Biochemist: The target is the Mn-dependent transcriptional regulator from Methanopyri, possibly just one domain of it: MVRRTSEEISERMEDYLEALYLLSRRGSGRHVRISELSEYLEVSKPTALEMIRKLADRGLVEYERGLVKLTEKGREIGKEVWDRHREIASFLRFLGVDPKIAERDACAIEHSLHPQSFRRLRKLFHLLKEATGEPTVREILDKVRGEEGDSDGVRHRS

The starting design is a 65-residue minibinder: MRRRTRAERRYRFLSRVYAREAAREARAGSPKSPAELFREARAEMVEEFLEMSFGDDPSGPAWLQ

This is the structural model for those sequences.
Amino acid sequence: MVRRTSEEISERMEDYLEALYLLSRRGSGRHVRISELSEYLEVSKPTALEMIRKLADRGLVEYERGLVKLTEKGREIGKEVWDRHREIASFLRFLGVDPKIAERDACAIEHSLHPQSFRRLRKLFHLLKEATGEPTVREILDKVRGEEGDSDGVRHRS
Amino acid sequence: MRRRTRAERRYRFLSRVYAREAAREARAGSPKSPAELFREARAEMVEEFLEMSFGDDPSGPAWLQ
Repeated sequence: MVRRTSEEISERMEDYLEALYLLSRRGSGRHVRISELSEYLEVSKPTALEMIRKLADRGLVEYERGLVKLTEKGREIGKEVWDRHREIASFLRFLGVDPKIAERDACAIEHSLHPQSFRRLRKLFHLLKEATGEPTVREILDKVRGEEGDSDGVRHRS
Repeated sequence: MRRRTRAERRYRFLSRVYAREAAREARAGSPKSPAELFREARAEMVEEFLEMSFGDDPSGPAWLQ
């Protein structure tokens, strides 16, 4: 367990904000039921409520009568977490990493990655993706994704 | 043990949501079973899962094959 300052958003808090962001987008309203949130996160309702109270204390959510609403600040954080996770996971998959491993590692990396580093990695990813048709780039990507007879047994697209 | 990834969590959640909708439709008078209705909705569920998980890059994980 690493110590966190009182002003930092914990990894667990980020998971909740991302979940609320996604669930609010699914529904027609801006509110998310606490029961739906707890089901999505696979935690008990009391556990979810405890975290919702902490997020409310930080001005990131509002909670009333079983309904949770992201504040604008909470929504911005939730969207940012969703975007960052998605880009890192997609890049790893683009490099040939198994989808389950890519998701696991993206979760582990995203909370520790400085925004400057993330921006550079994202830029590299998109430049390589755009250039996949070029012979030199394709050769490099083939080497990265694994040689003929990949020892991991992972299926590769190319 | 090991916490599920966000993608795994989303897939499990969507599966439960779509299964409940299939059951509701069956109780509402469909001649098809809940299982049959769920199978018919699987493509839509997978599309929603990909949008939630991958957004602009919807190539999808191999395990969805």

Where do they meet?

Structural biologist: On a mostly helical surface. The target offers acidic residues, including D15, E18, E39, E42 and E110, basic ones such as R26 and R93, and the nonpolar side chains of L22, L23, Y40 and L41. The binder's arginine-rich first helix makes most of the contacts, with help from its second. Every structure and outcome here is computed, so better and worse reflect predictions, not measured affinities.

Biochemist: The first trial is R6→M in the binder's first helix. R6 forms salt bridges with the target's D15, E18 and E110 and lies against H85 and C107. What happens?

Structural biologist: The design is predicted to bind more tightly and becomes the running best. M6 gives up those partners and rests on the target's Y40 and L41, while the binder's R9 shifts from Y40 toward L41 and E42. New nonpolar contact may make up for the lost salt bridges.

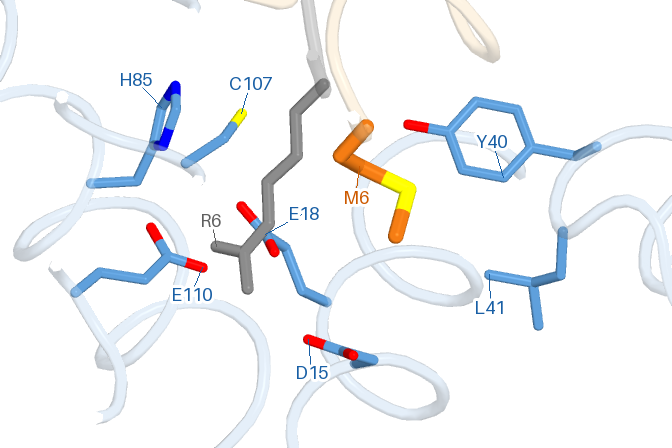
R6→M near the target's D15, E18, Y40, L41 and E110, with the old side chain gray, the new one orange and target residues blue. Here and below, any dashes link polar atoms that lie close in one sampled model; some don't hold up in repeat predictions, and the text doesn't count them.

Biochemist: Next, M6→R comes with R10→M. M6 touches the target's Y40 and L41, while its helix neighbor R10 hydrogen-bonds to Y40 and pairs with E103.

Structural biologist: Predicted affinity is higher again, and this is the new running best. R6 recovers its acidic partners, and M10 settles against the target's L22 and Y40. The design differs from the start only by R10→M, so that substitution accounts for the gain over the start. A flexible, nonpolar side chain probably suits this patch better than a charged one.

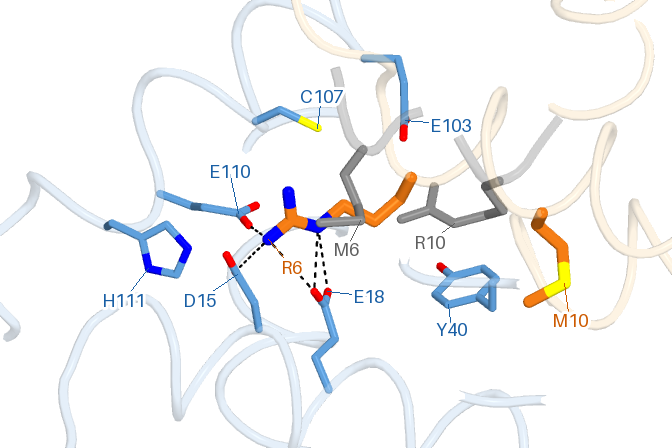
M6→R and R10→M, with the target's D15, E18, Y40, E103 and E110.

Biochemist: What about F54→L in the second helix? F54 only grazes the target's W82, R86, R93 and E103.

Structural biologist: It ranks worse. L54 still brushes W82 and R86 but no longer reaches R93 or E103. The larger aromatic ring may span this surface better, though such light contacts are thin evidence.

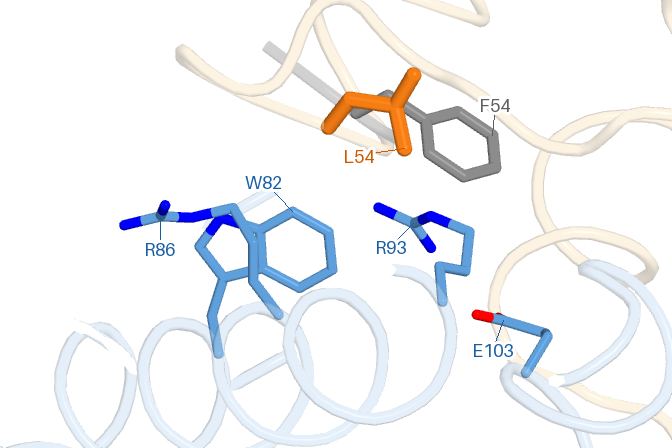
F54→L beside the target's W82, R86, R93 and E103.

Biochemist: Now R6→Y and R20→Y. R6 sits among the target's D15, E18 and E110, and R20, farther along the first helix, pairs with E39.

Structural biologist: This is expected to be a far weaker binder. The prediction finds no reliable placement for it, so I can't describe new contacts. Losing positive charge opposite acidic residues is a plausible cause, as is the bulk of the rings, but the two substitutions can't be separated.

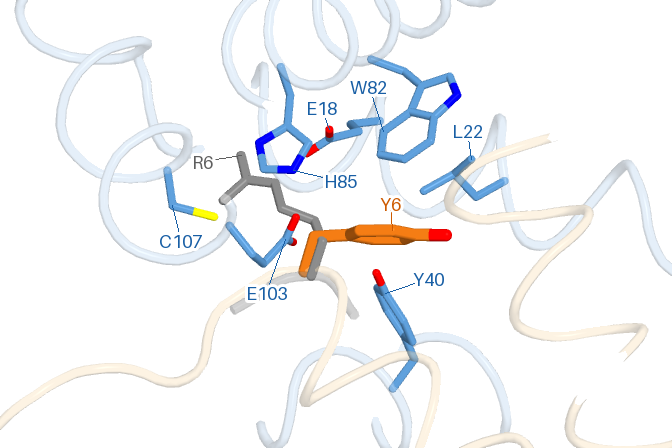
R6→Y in an uncertain placement, with the target's E18, L22, Y40, W82 and H85.

Biochemist: Then V17→M with E48→M. V17 in the first helix just reaches the target's R26, and E48 in the second forms a salt bridge with it.

Structural biologist: The pair is predicted to bind more weakly. Both methionines merely skim R26, and the binder's L14 and M52 lose their contacts with R26 and L22, respectively. The missing salt bridge is a likely contributor, although V17→M could matter too.

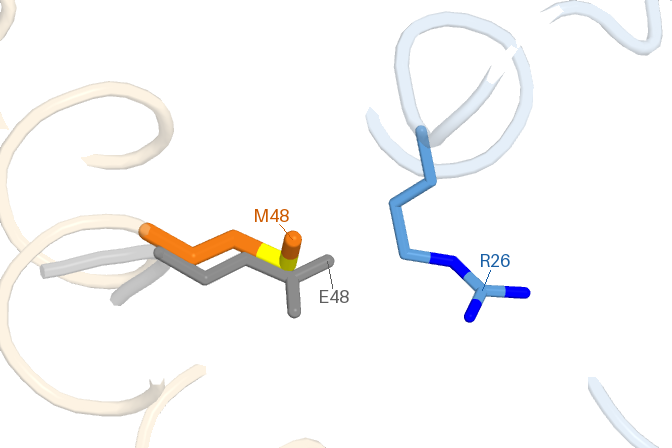
E48→M beside the target's R26.

Biochemist: S59→D is in the third helix, where the serine hydrogen-bonds to the target's R93. How does it fare?

Structural biologist: Predicted affinity is about the same, so the running best stands. D59 forms a salt bridge with R93, apparently trading one polar interaction for another of similar worth.

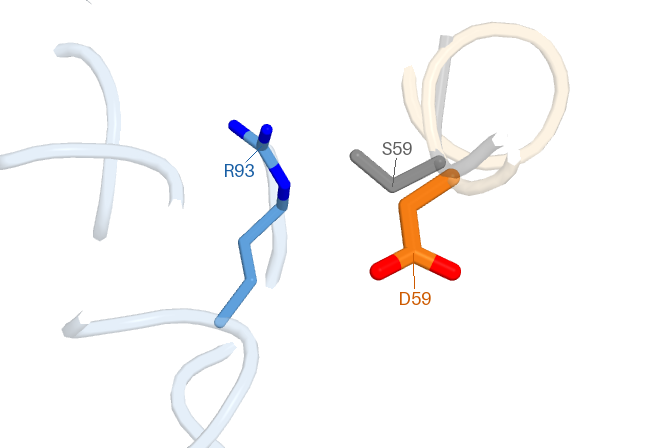
S59→D beside the target's R93.

Biochemist: And L14→Q? That first-helix leucine rests against the target's R26.

Structural biologist: It ranks far worse. Q14 hardly reaches R26, the binder's M52 leaves the target's L22, and the binder's R2 leaves R104. Arginine has a nonpolar stem that leucine can cover, and a polar amide may do that poorly and unsettle nearby packing.

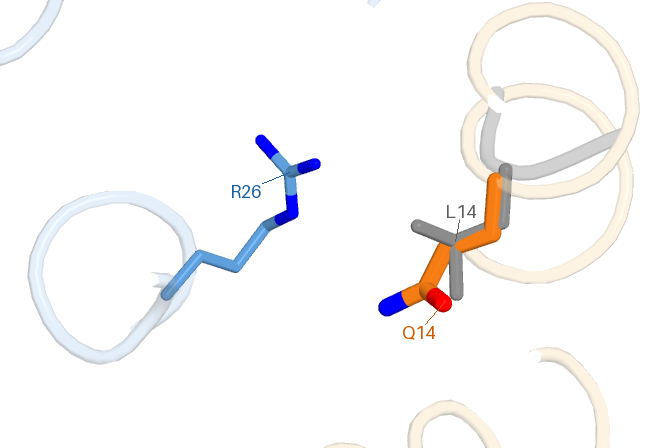
L14→Q beside the target's R26.

Biochemist: The next trial combines R12→K, E48→N, D57→E and S59→R. R12 pairs with the target's E42, and E48 with R26. D57, in a loop, hydrogen-bonds to the target's S90 and pairs with R93, which S59 also touches.

Structural biologist: Predicted affinity is much lower. K12 and E57 keep the old interactions, but N48 and R59 have no lasting partner. I suspect the lost pairing with R26 and the positive charge placed near R93, though neither is isolated.

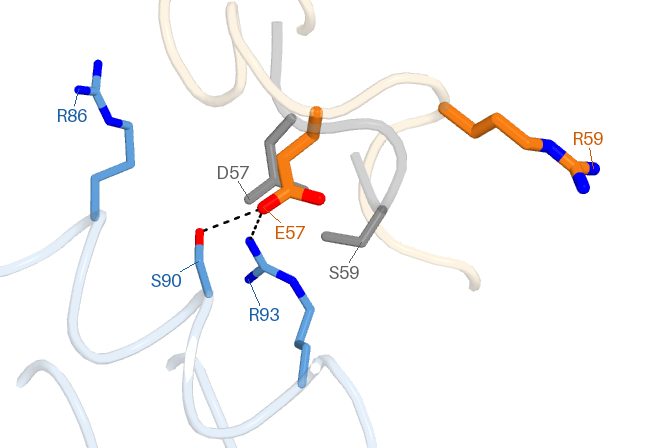
D57→E and S59→R, with the target's R86, S90 and R93.

Biochemist: What does D57→S do alone, at the loop position that meets the target's S90 and R93?

Structural biologist: The design is expected to be a weaker binder. S57 holds neither contact, presumably because serine is too short and lacks the charge to attract R93.

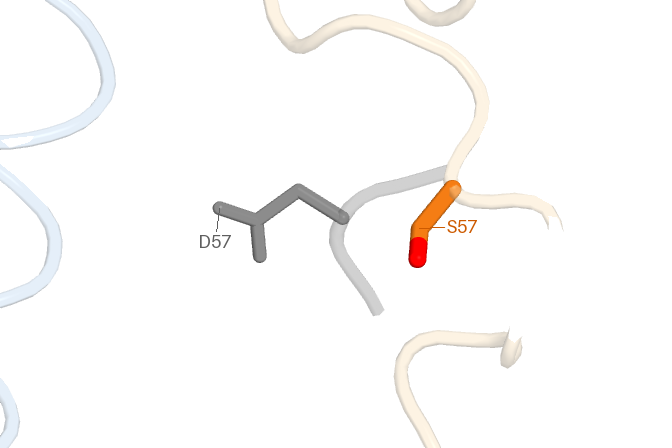
D57→S, with the old binder laid onto the new pose and no target residue close enough to draw.

Biochemist: And R20→M alone? R20 has its salt bridge with the target's E39.

Structural biologist: It is predicted to bind far more weakly. M20 finds no stable contact, and the binder's R2 and W63 slip from the target's R104 and P99. The salt bridge may help hold the whole binder in position, which would also fit the result with tyrosine here.

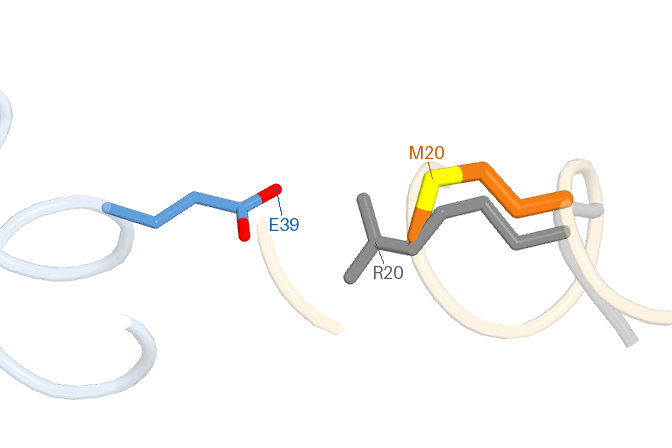
R20→M near the target's E39.

Biochemist: Now R9→M, A26→V, S59→D and P61→L. R9 lies against the target's Y40 and S59 hydrogen-bonds to R93. The binder's A26 and P61, in its first and third helices, have no persistent target contact.

Structural biologist: This ranks better, and all four are carried forward in the running best. M9 touches both Y40 and L41, D59 pairs with R93, and V26 and L61 stay clear of the target. The binder's R16 also gains a salt bridge with E42, and F54 settles against R93. S59→D made little difference alone, so the nonpolar contact of M9 is a tempting explanation, but V26 or L61 could act through the binder's fold.

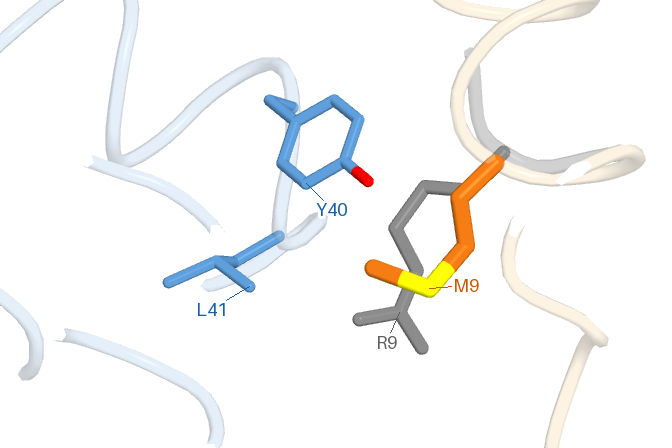
R9→M beside the target's Y40 and L41.

Biochemist: Next are M10→R, V17→A, D59→S and Q65→A. M10 covers the target's L22 and Y40, and D59 pairs with R93. V17 and the terminal Q65 lightly touch the target's R26 and K100, respectively.

Structural biologist: Predicted affinity is lower. R10 keeps Y40 but trades L22 for W82, S59 returns to a hydrogen bond, and both alanines retain faint contacts. The binder's R16 loses its bonds to E42 and the backbone of E39. Losing M10 fits the earlier evidence, though the other substitutions may contribute.

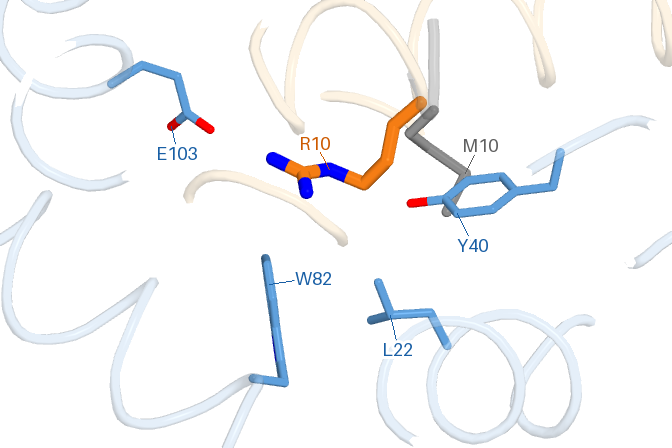
M10→R among the target's L22, Y40, W82 and E103.

Biochemist: What about V17→P, where the valine only brushes the target's R26?

Structural biologist: It is predicted to bind more weakly. P17 loses that touch, and despite some new contacts elsewhere, the binder's A7 loses a hydrogen bond to the target's E103 and R16 loses its bonds to E42 and the E39 backbone. Proline cannot donate a backbone hydrogen bond, so it probably distorts the first helix.

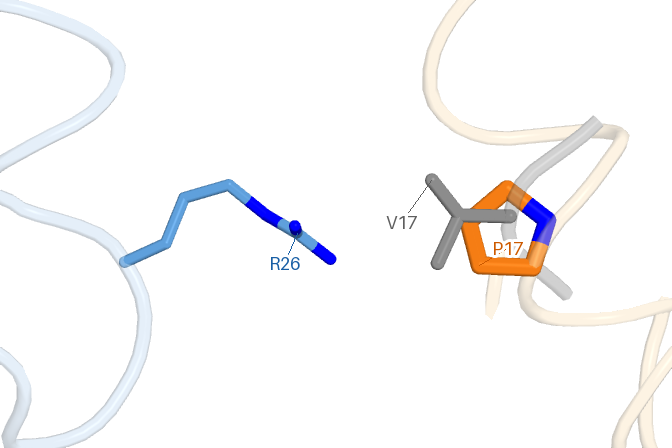
V17→P near the target's R26.

Biochemist: E51→I is in the second helix, where E51 makes glancing contact with the target's R25.

Structural biologist: The ranking is essentially unchanged, and the running best stays. I51 has no regular partner, suggesting that the original contact contributes little.

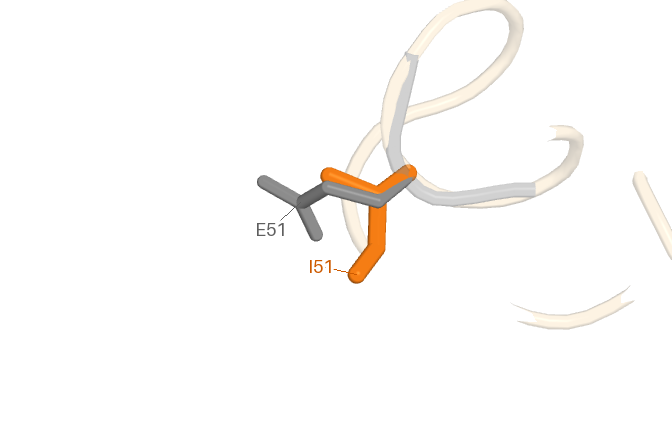
E51→I, with no target residue close enough to draw.

Biochemist: Then R4→K and M52→H. R4, in the opening loop, pairs with the target's E42, and M52, in the second helix, rests on L22.

Structural biologist: That design ranks worse. K4 keeps the salt bridge, whereas H52 leaves L22 for the target's R25. Uncovering the leucine seems the likelier cost, but neither substitution is tested alone.

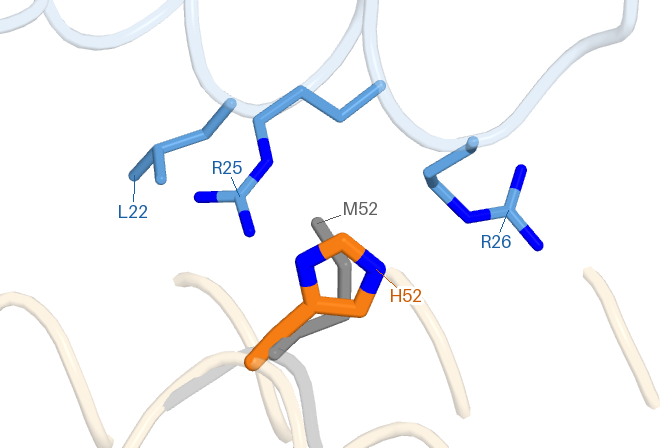
M52→H with the target's L22, R25 and R26.

Biochemist: How about T5→I with R12→Y? T5, in the same opening loop, lies against the target's E103, R104 and C107, and R12 pairs with E42.

Structural biologist: The result is expected to be a much weaker binder. I5 keeps the same neighbors, but Y12 makes no lasting contact. The binder's R16 also loses E42, and A7 its hydrogen bond to E103. Weaker charge pairing at E42 may explain the drop, though I5 could share responsibility.

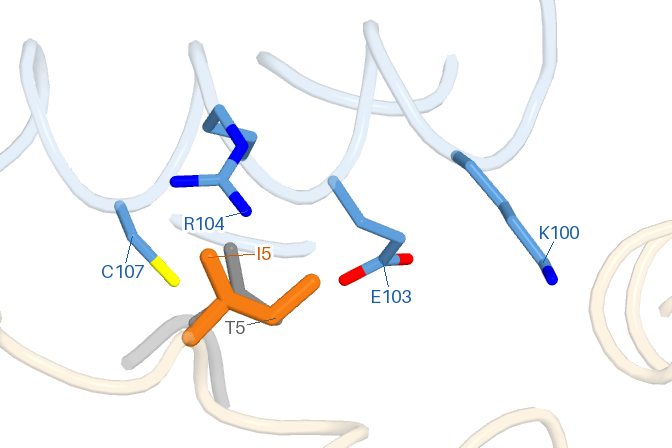
T5→I among the target's K100, E103, R104 and C107.

Biochemist: Now M10→R with E21→R. M10 sits on the target's L22 and Y40, while E21, later in that helix, has no consistent contact.

Structural biologist: Predicted affinity falls. R10 again exchanges L22 for W82, R21 finds no partner, and the binder's R6, A7 and R16 each lose an interaction. This fits a preference for methionine at position 10, although an effect of E21→R can't be excluded.

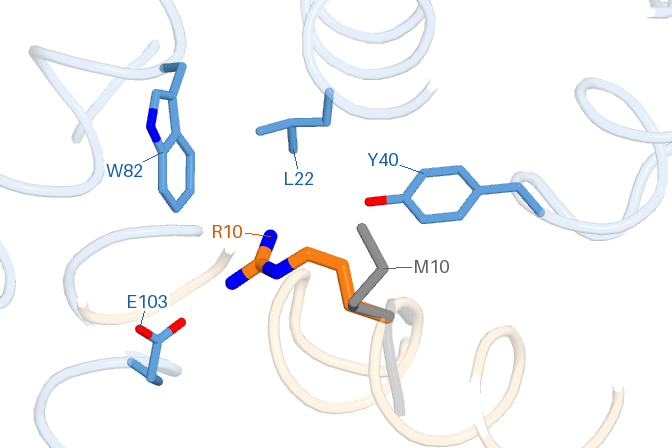
M10→R with the target's L22, Y40, W82 and E103.

Biochemist: Which design comes out best overall?

Structural biologist: The one carrying R9→M, R10→M, A26→V, S59→D and P61→L, with R6 restored. It ranks far better than the start, and its interface is predicted with confidence. Its sequence is: MRRRTRAEMMYRFLSRVYAREAAREVRAGSPKSPAELFREARAEMVEEFLEMSFGDDPDGLAWLQ

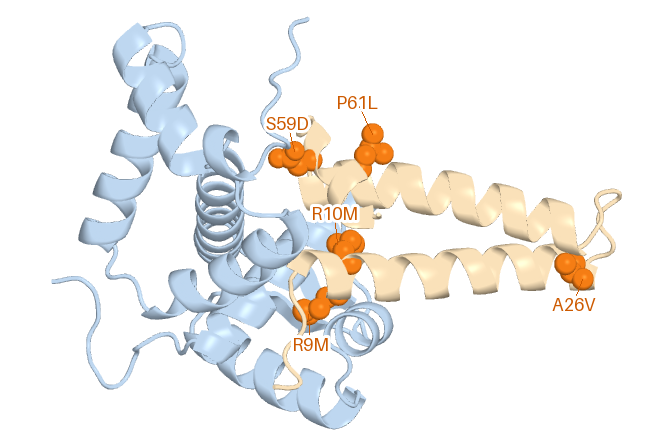
The final complex, with the target pale blue, the binder pale orange and side chains that differ from the start as orange spheres.

Biochemist: So what does this target want from a binder?

Structural biologist: The predictions favor an intact first helix with a nonpolar middle flanked by positive charge. Methionine at binder position 10, and probably 9, suits the target's L22, Y40 and L41. The binder's F13 lies across L23 and Y40, though it is never varied. Leucine at 14 against R26 and phenylalanine at 54 near R93 are preferred, as is, less certainly, methionine at 52 against L22.

Around that packing, they favor arginine at 20 for the target's E39 and, with less direct support, positive side chains at 4, 12 and 16 for E42. R6 meets D15, E18 and E110 in the best design, but methionine there also ranks better than the start. An acidic residue at 57 suits the target's R93, and one at 48 probably suits R26, while 59 accepts serine or aspartate and 51 tolerates isoleucine.

The predictions argue against proline at 17, glutamine at 14, a return to arginine at 10, and removing the charge at 20 or 57.